A histidine sits on a loop of the target, a GrpB family protein from Bacillota, within reach of two helices of a 75-residue minibinder. Around it lies a site of mixed aromatic, greasy and charged side chains.

Target: MRRVQVNLYDETWPLRYEAERKKLERIFQSEVIDIFHIGSTSVAGLKAKPVIDIMLIVKDIERVDQRNQQMRMINYEPKGEHGMIGRRFFQKGGNQRTHHVHVFEQGDSNVTRHLAFRDYLCSHSEVRKEYGNLKHRLAMQFPNDFDSYIEGKSQFVSEIEKKAMKWCESH

Starting binder: RLEELLAYLNNEEALKLLEKALEDYYDNAEFLGPNAIKALGRVAKDIFKKFGVKITEKEGEEFAKRFIEIDREKQ

Modelled complex:
Amino acid sequence: MRRVQVNLYDETWPLRYEAERKKLERIFQSEVIDIFHIGSTSVAGLKAKPVIDIMLIVKDIERVDQRNQQMRMINYEPKGEHGMIGRRFFQKGGNQRTHHVHVFEQGDSNVTRHLAFRDYLCSHSEVRKEYGNLKHRLAMQFPNDFDSYIEGKSQFVSEIEKKAMKWCESH
Amino acid sequence: RLEELLAYLNNEEALKLLEKALEDYYDNAEFLGPNAIKALGRVAKDIFKKFGVKITEKEGEEFAKRFIEIDREKQ
């Protein structure tokens, strides 16, 4: 049975991101275009599952596979595309998941989408509060039913993604 | 065709791989958003290939939806 985990915002989440960012810079060196903290843990004040999502933007996605052993040496499991074409995905923490690294090639549309979502929530406190409250209510209602938790917020997330993309185009 | 794929849930090795894929789906669904089910379908497609079963992305997605429903019913 899968436990729904939604925590209050933890002020250490940016520090945990930064620690991994430095390691990724050393491993990928000149391949790095940019590295971002993304997902709900990147939005100050937002309730979130305590897993740090990191987006690594690289010059050539096919060269990422050459770094799989170095990633294992810092405790990431390489997962290849893991169901998202053009991504490389890495997981840290095993069953006690702590970090995800999502690697995209420069120009991938997923880069803009995730940054827009993050930036929109950072800039719109009312939306951020509403989303955090929705997550809290769903976690209380479905503490051991992750599917119902995800389904309950899916429309809200979809609507915010659309608004975020439109908002970023005008800014 | 879906029934044929679901029969693999009775195969111990296949079930182990498919359940791990489902756990990863739950871990990543918030990040993946509307693409989450499609992603699970692609992972399932890769798993079925290991058992000599070639399926389309659409068939993988149909399997993923049903697999999630089956898992939801256990809860």
């Amino acid at each position: 049975m899968r436990r729904v985990q939604v925590n209050l915002y933890d002020e250490t989440w940016p520090l945990r991101y930064e620690a991994e960012r430095k390691k990724l810079e050393r491993i990928f060196q000149s391949e790095v275009i940019d590295i971002f903290h993304i997902g709900s843990t990147s939005v100050a004040g937002l309730k979130a599952k305590p897993v740090i999502d990191i987006m690594l933007i690289v010059k050539d996605i096919e060269r990422v596979d050459q770094r799989n052993q170095q990633m294992r040496m810092i405790n990431y499991e390489p997962k290849g595309e893991h169901g998202m074409i053009g991504r490389r995905f890495f997981q840290k923490g095993g069953n006690q998941r702590t970090h995800h690294v999502h690697v995209f090639e420069q120009g991938d549309s997923n880069v803009t989408r995730h940054l827009a979502f993050r930036d929109y929530l950072c800039s719109h406190s009312e939306v951020r509060k509403e989303y955090g409250n929705l997550k809290h209510r769903l976690a209380m209602q479905f503490p051991n039913d992750f599917d119902s938790y995800i389904e309950g917020k899916s429309q809200f997330v979809s609507e915010i993604e659309k608004k975020a993309m439109k908002w970023c185009e005008s800014h | 065709r879906l029934e044929e794929l679901l029969a693999y849930l009775n195969n111990e090795e296949a079930l182990k791989l498919l359940e791990k894929a489902l756990e990863d789906y739950y871990d990543n669904a918030e990040f993946l958003g509307p693409n989450a089910i499609k992603a699970l379908g692609r992972v399932a497609k890769d798993i079925f290939k290991k058992f000599g079963v070639k399926i389309t992305e659409k068939e993988g997605e149909e399997f993923a939806k049903r697999f999630i429903e089956i898992d939801r019913e256990k809860q």

All structures here, and all verdicts on whether a substitution helps or hurts binding, come from computation rather than measurement. Each mutant is made from, and compared with, the best design so far.

## Mutant 1: N10D

The binder's Asn10, in helix 1, has no lasting contact with the target. What does a negative charge do here?

Result: The substitution is predicted to be harmless, and is not kept. Asp10 makes no lasting contact either, which probably explains the indifference.

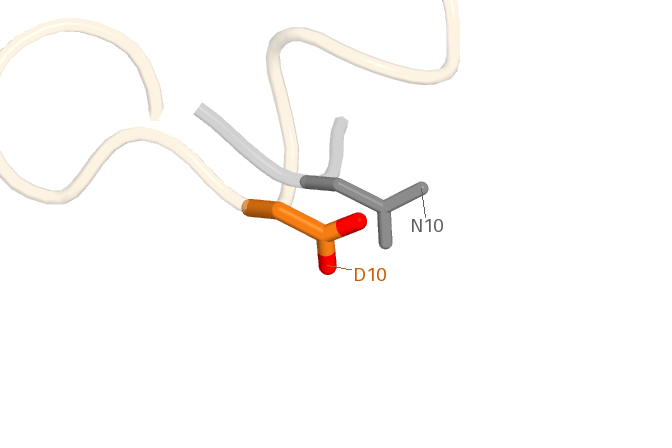
N10D, with no target residue near enough to draw; in all close-ups the old side chain is gray, the new one orange and target residues blue. Here and below, any dashes link polar atoms that lie close in one sampled model; the discussion ignores those that don't recur across predictions.

## Mutant 2: F31Y

The binder's Phe31, in helix 2, rests against the target's Ile38, His102 and His114. What happens when its ring gains a hydroxyl?

Result: The mutant ranks worse, and Phe31 stays. No reliable binding arrangement emerges, so one can only suspect that the pocket has trouble accommodating a polar tip.

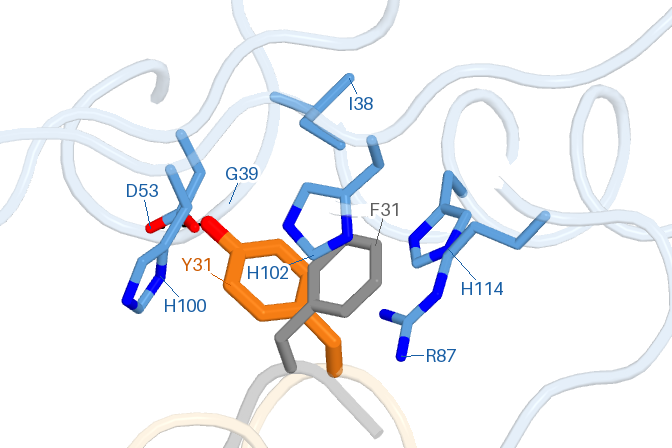
F31Y among the target's Ile38, Asp53, His102 and His114.

## Mutant 3: R72K

Arg72, in the binder's helix 4, forms a salt bridge with the target's Asp147. How does lysine compare?

Result: Predicted affinity rises, and this becomes the best design so far. Lys72 lies against Asp147 without the bridge, while the binder's Asp27 gains a hydrogen bond to the target's His100. These contacts do not clearly explain the gain.

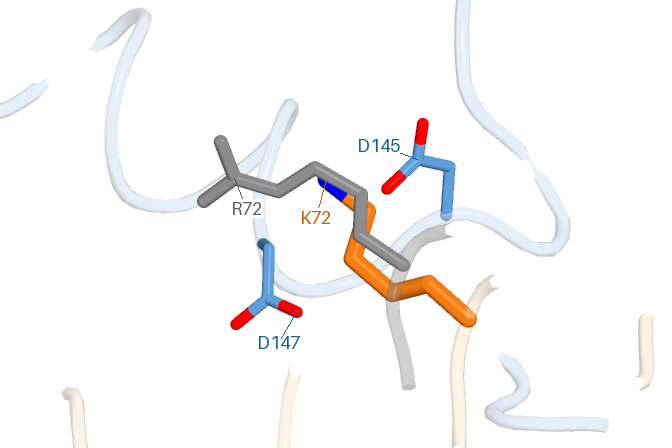
R72K beside the target's Asp145 and Asp147.

## Mutant 4: V43Y

Val43, in the binder's helix 3, touches the target's loop histidine, His82. What does a large ring do in its place?

Result: The substitution is predicted to be damaging and is dropped. Tyr43 still touches His82. The binder's Asn28 gains a hydrogen bond to the target's Arg87, but its Asp24 and Asp27 lose salt bridges to the target's Arg97 and Lys49, respectively. The extra bulk may nudge helix 2 out of place.

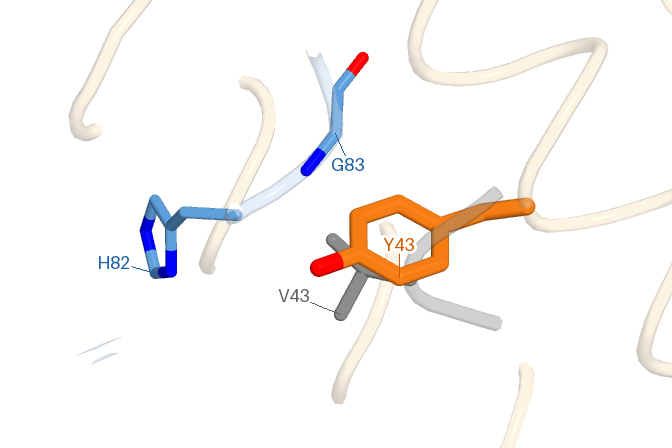
V43Y next to the target's His82 and Gly83.

## Mutant 5: D27A

The binder's Asp27, in helix 2, forms salt bridges with the target's Lys49 and Arg97 and a hydrogen bond with His100. What follows from trimming it to alanine?

Result: Predicted affinity holds steady, and Asp27 is retained. Ala27 hardly reaches those partners. The lost bonds may do little more than repay the cost of taking charged groups out of water.

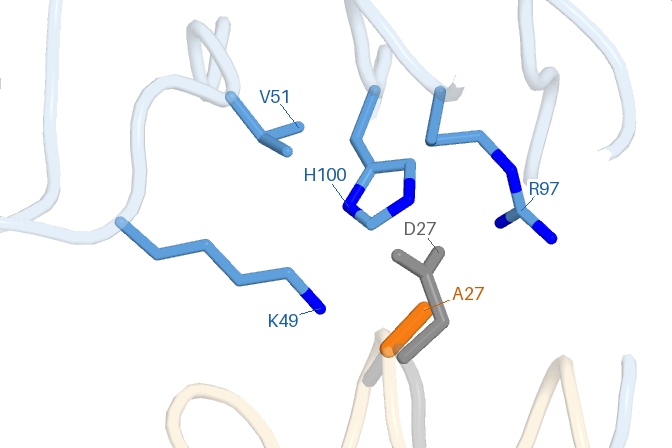
D27A with the target's Lys49, Arg97 and His100.

## Mutant 6: Y26D

Tyr26, in the binder's helix 2, lies against the target's Arg2 and Phe146 and hydrogen-bonds to Asp147. How does a small acid fare here?

Result: The mutant ranks worse and is set aside. Asp26 touches the target's Phe146 and Ile150, and the binder shifts, breaking the salt bridge from its Asp24 to the target's Lys79. A charge probably suits this greasy patch poorly, especially with the acidic Asp147 nearby.

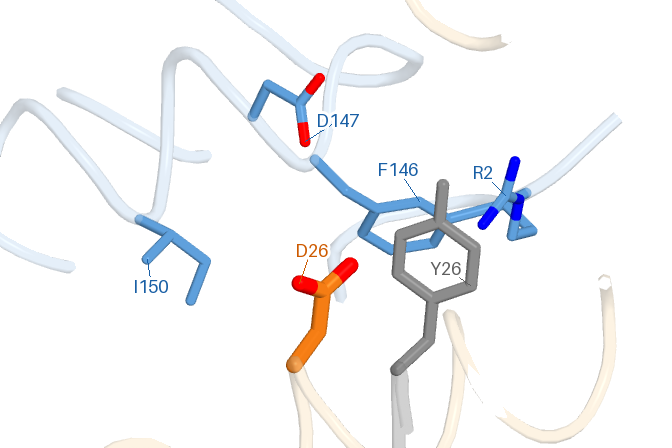
Y26D near the target's Arg2, Phe146, Asp147 and Ile150.

## Mutant 7: D27K and A29W

The binder's Asp27 pairs with the target's Lys49 and Arg97, and Ala29, on the same helix, touches the target's Phe146. What comes of reversing the charge of one and enlarging the other?

Result: Predicted affinity falls sharply, and neither substitution is kept. The model cannot place the binder with confidence. Lys27 could be repelled by its basic neighbors, or Trp29 could be too large; the pair cannot tell us which.

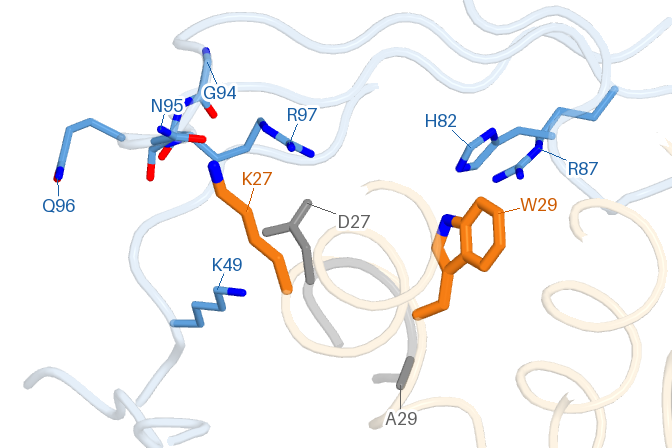
The D27K and A29W mutant laid onto the earlier design's pose, with the target's Lys49, His82, Arg87 and Arg97.

## Mutant 8: D27L

What if the binder's Asp27, partner of the target's Lys49, Arg97 and His100, becomes a greasy leucine?

Result: The substitution is predicted to be tolerated, though it is not adopted. Leu27 leans on Arg97 without any polar bonds. As with alanine, the negative charge appears dispensable.

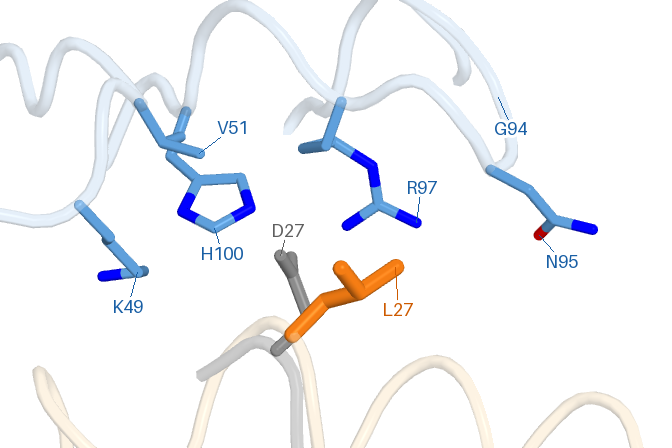
D27L with the target's Lys49, Val51, Arg97 and His100.

## Mutant 9: N28Q

Asn28, in the binder's helix 2, rests on the target's Phe89. What does lengthening it by one carbon do?

Result: This mutant ranks better and is carried forward. Gln28 keeps the Phe89 contact and adds a hydrogen bond to the target's Arg87, probably thanks to its longer reach. The binder's Glu30 also gains a hydrogen bond to the target's Tyr131.

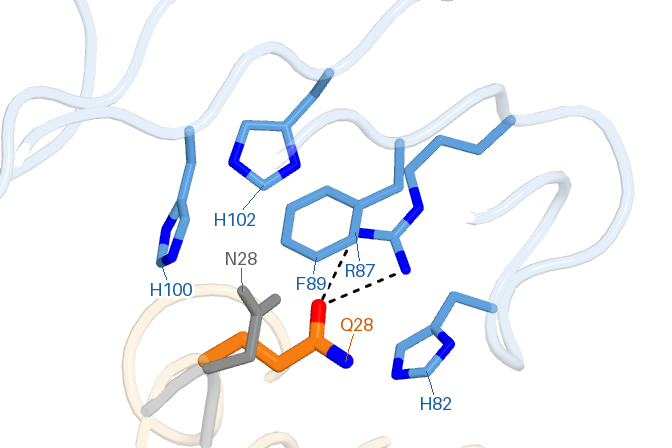
N28Q near the target's His82, Arg87 and Phe89.

## Mutant 10: Y25I

The binder's Tyr25, in helix 2, only grazes the target's Asp147. How does a compact, branched isoleucine compare?

Result: The substitution is predicted to be advantageous and joins the best design so far. Ile25 settles against the target's His82, which now hydrogen-bonds to the binder's Gln28 instead of its Asp24. A snugger fit around the histidine is a plausible reason.

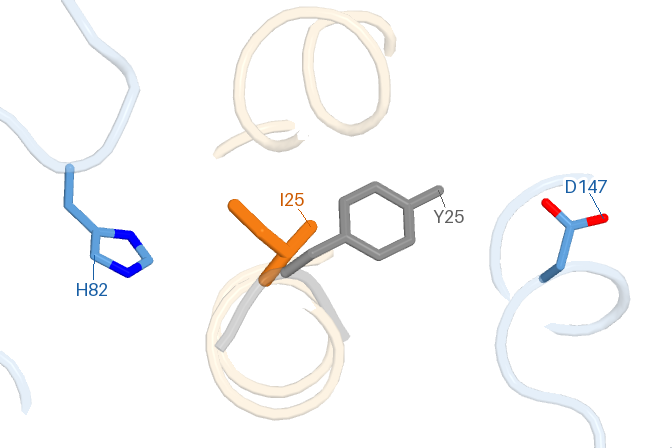
Y25I with the target's His82 and Asp147.

## Mutant 11: E30F

Glu30, in the binder's helix 2, hydrogen-bonds to the target's Tyr131 and to both the backbone and side chain of Ser40, and forms a salt bridge with Lys135. What happens with phenylalanine here?

Result: Predicted affinity falls steeply, so Glu30 remains. Phe30 contacts the target's Gly39, Phe117 and Tyr131 but cannot make the polar bonds. Packing seems a poor replacement for a carboxylate in this pocket.

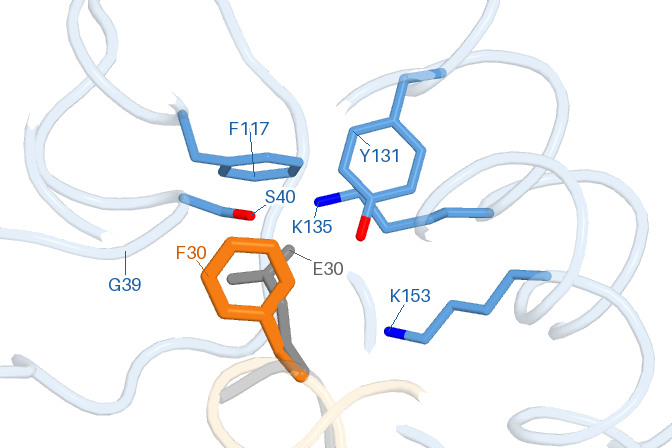
E30F among the target's Ser40, Phe117, Tyr131 and Lys135.

## Mutant 12: E30N and A39L

The binder's Glu30 bonds to the target's Ser40, Tyr131 and Lys135, while Ala39, in helix 3, touches the target's Gly83. How do a short amide and a leucine fare together?

Result: The mutant ranks far worse and is discarded. Asn30 trades the glutamate's network for a hydrogen bond to the target's Lys153, and Leu39 still touches Gly83. The lost network is the likelier cause, given E30F, but leucine may contribute.

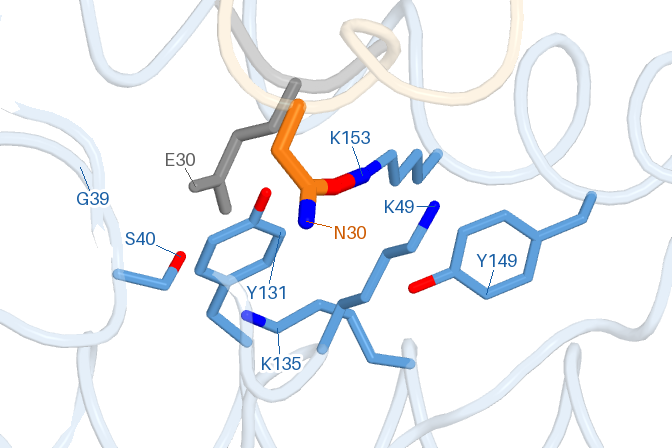
E30N with the target's Ser40, Tyr131, Lys135 and Lys153.

## Mutant 13: Y26I and K72R

The binder's Tyr26 now lies on the target's Phe146 and Ile150, and its Lys72 now forms a salt bridge with Asp147. What is the effect of isoleucine at 26 with a return to arginine at 72?

Result: Together they are predicted to be harmless, and neither is adopted. Ile26 contacts the target's Arg2 and Phe146, while Arg72 keeps the bridge and touches Asp145. Position 26 may need a greasy surface more than a ring, though the substitutions could offset each other.

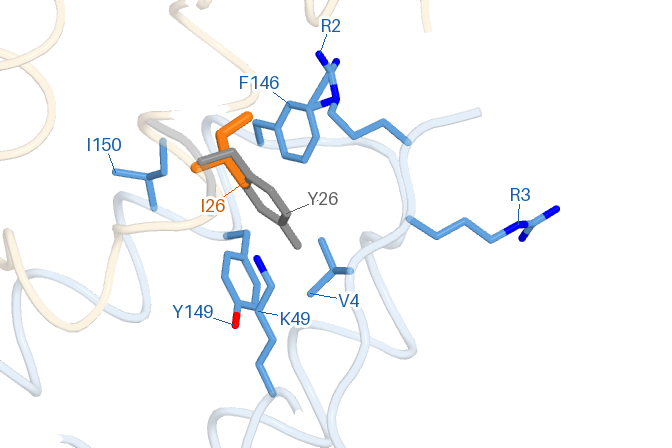
Y26I near the target's Arg2, Phe146 and Ile150.

## Mutant 14: F31Y

In the best design so far, the binder's Phe31 is surrounded by the target's Ile38, Met84, His102, Phe104 and His114. How does tyrosine fare in this setting?

Result: The substitution is predicted to be severely damaging and is again dropped. Tyr31 hydrogen-bonds to the target's Asp53 but loses touch with Met84 and Phe104. The new bond apparently cannot pay for burying a hydroxyl and giving up that packing.

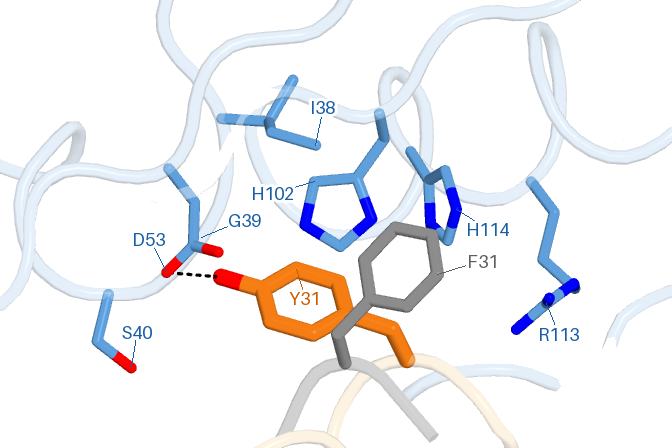
F31Y with the target's Ile38, Gly39, Asp53, His102 and His114.

## Mutant 15: K20R and A36Y

Lys20, in the binder's helix 2, sits near the like charge of the target's Arg97, and Ala36, in helix 3, has no lasting target contact. What do larger side chains do at both?

Result: Predicted affinity rises, and both are carried forward. Arg20 hydrogen-bonds to the target's Asn95, though it remains near Arg97. Tyr36 hydrogen-bonds to the target's Asp147 and rests on Ile150. The binder's Glu23 also gains a salt bridge to the target's Arg2. Either substitution, or both, may account for the gain.

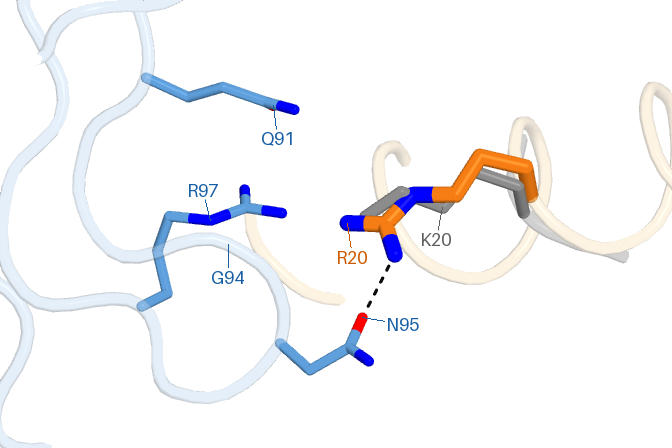
K20R near the target's Gln91, Asn95 and Arg97.

## Mutant 16: Q75L

Gln75, at the binder's C-terminal tip, hydrogen-bonds to the backbone of the target's Arg2. What changes with leucine?

Result: The mutant ranks about the same, and Gln75 stays. Leu75 lies against the target's Asn144 and Asp145 instead. A chain end is probably too mobile for either contact to matter much.

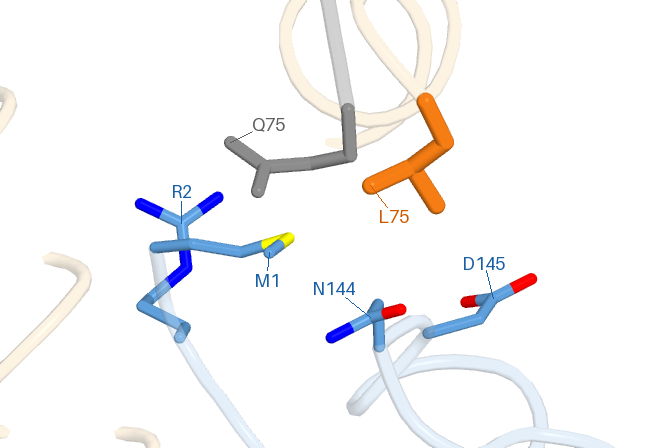
Q75L with the target's Met1, Arg2, Asn144 and Asp145.

## Mutant 17: Q28Y

The binder's Gln28 hydrogen-bonds to the target's His82 and Arg87 and rests on Phe89. How does tyrosine, which can both bond and pack, compare?

Result: The substitution is predicted to be very harmful and is not kept. Tyr28 retains these partners, packs against His82 and Arg87, and adds a hydrogen bond to the His82 backbone. The contacts do not explain the loss, although a rigid ring may crowd the space.

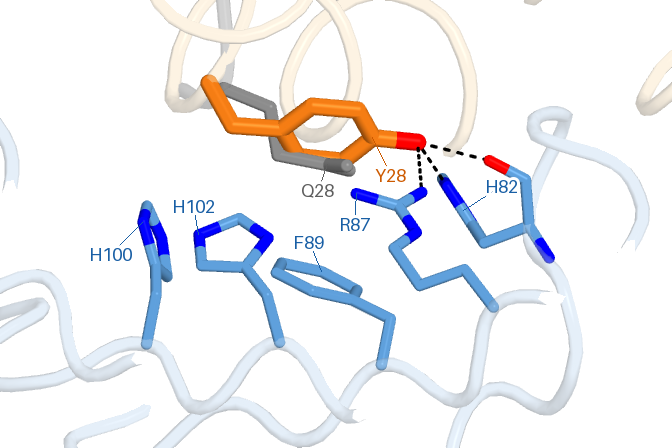
Q28Y among the target's His82, Arg87 and Phe89.

## What the target wants

The best design overall carries K20R, Y25I, N28Q, A36Y and R72K. It ranks far better than the start, and its interface is predicted with confidence.

Final binder: RLEELLAYLNNEEALKLLERALEDIYDQAEFLGPNYIKALGRVAKDIFKKFGVKITEKEGEEFAKRFIEIDKEKQ

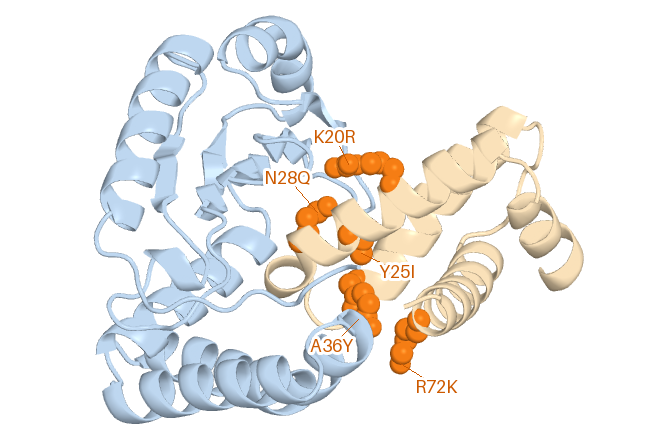
The final complex, with the target pale blue, the binder pale orange and the side chains that differ from the start as orange spheres.

The predictions favor an interface built on the binder's helix 2. Position 30 calls for glutamate, whose carboxylate reaches the target's Ser40, Tyr131, Lys135 and Lys153. Position 31 calls for phenylalanine, with no hydroxyl, in the pocket lined by the target's Ile38, Met84, His102, Phe104 and His114.

Around the target's His82, the models prefer moderate size: isoleucine at binder position 25, valine at 43, and a flexible glutamine at 28 that also reaches the target's Arg87. The target's Phe146 and Ile150 seem to suit a greasy or aromatic residue at binder position 26. Lysine is favored at 72, beside the target's Asp147, while Arg20 and Tyr36 are supported only as a pair.

Binder positions 10 and 75 look forgiving, and 27 accepts neutral side chains despite its salt bridges. The predictions argue against removing the acid at 30, putting an acid at 26, placing tyrosine at 28, 31 or 43, and combining lysine at 27 with tryptophan at 29.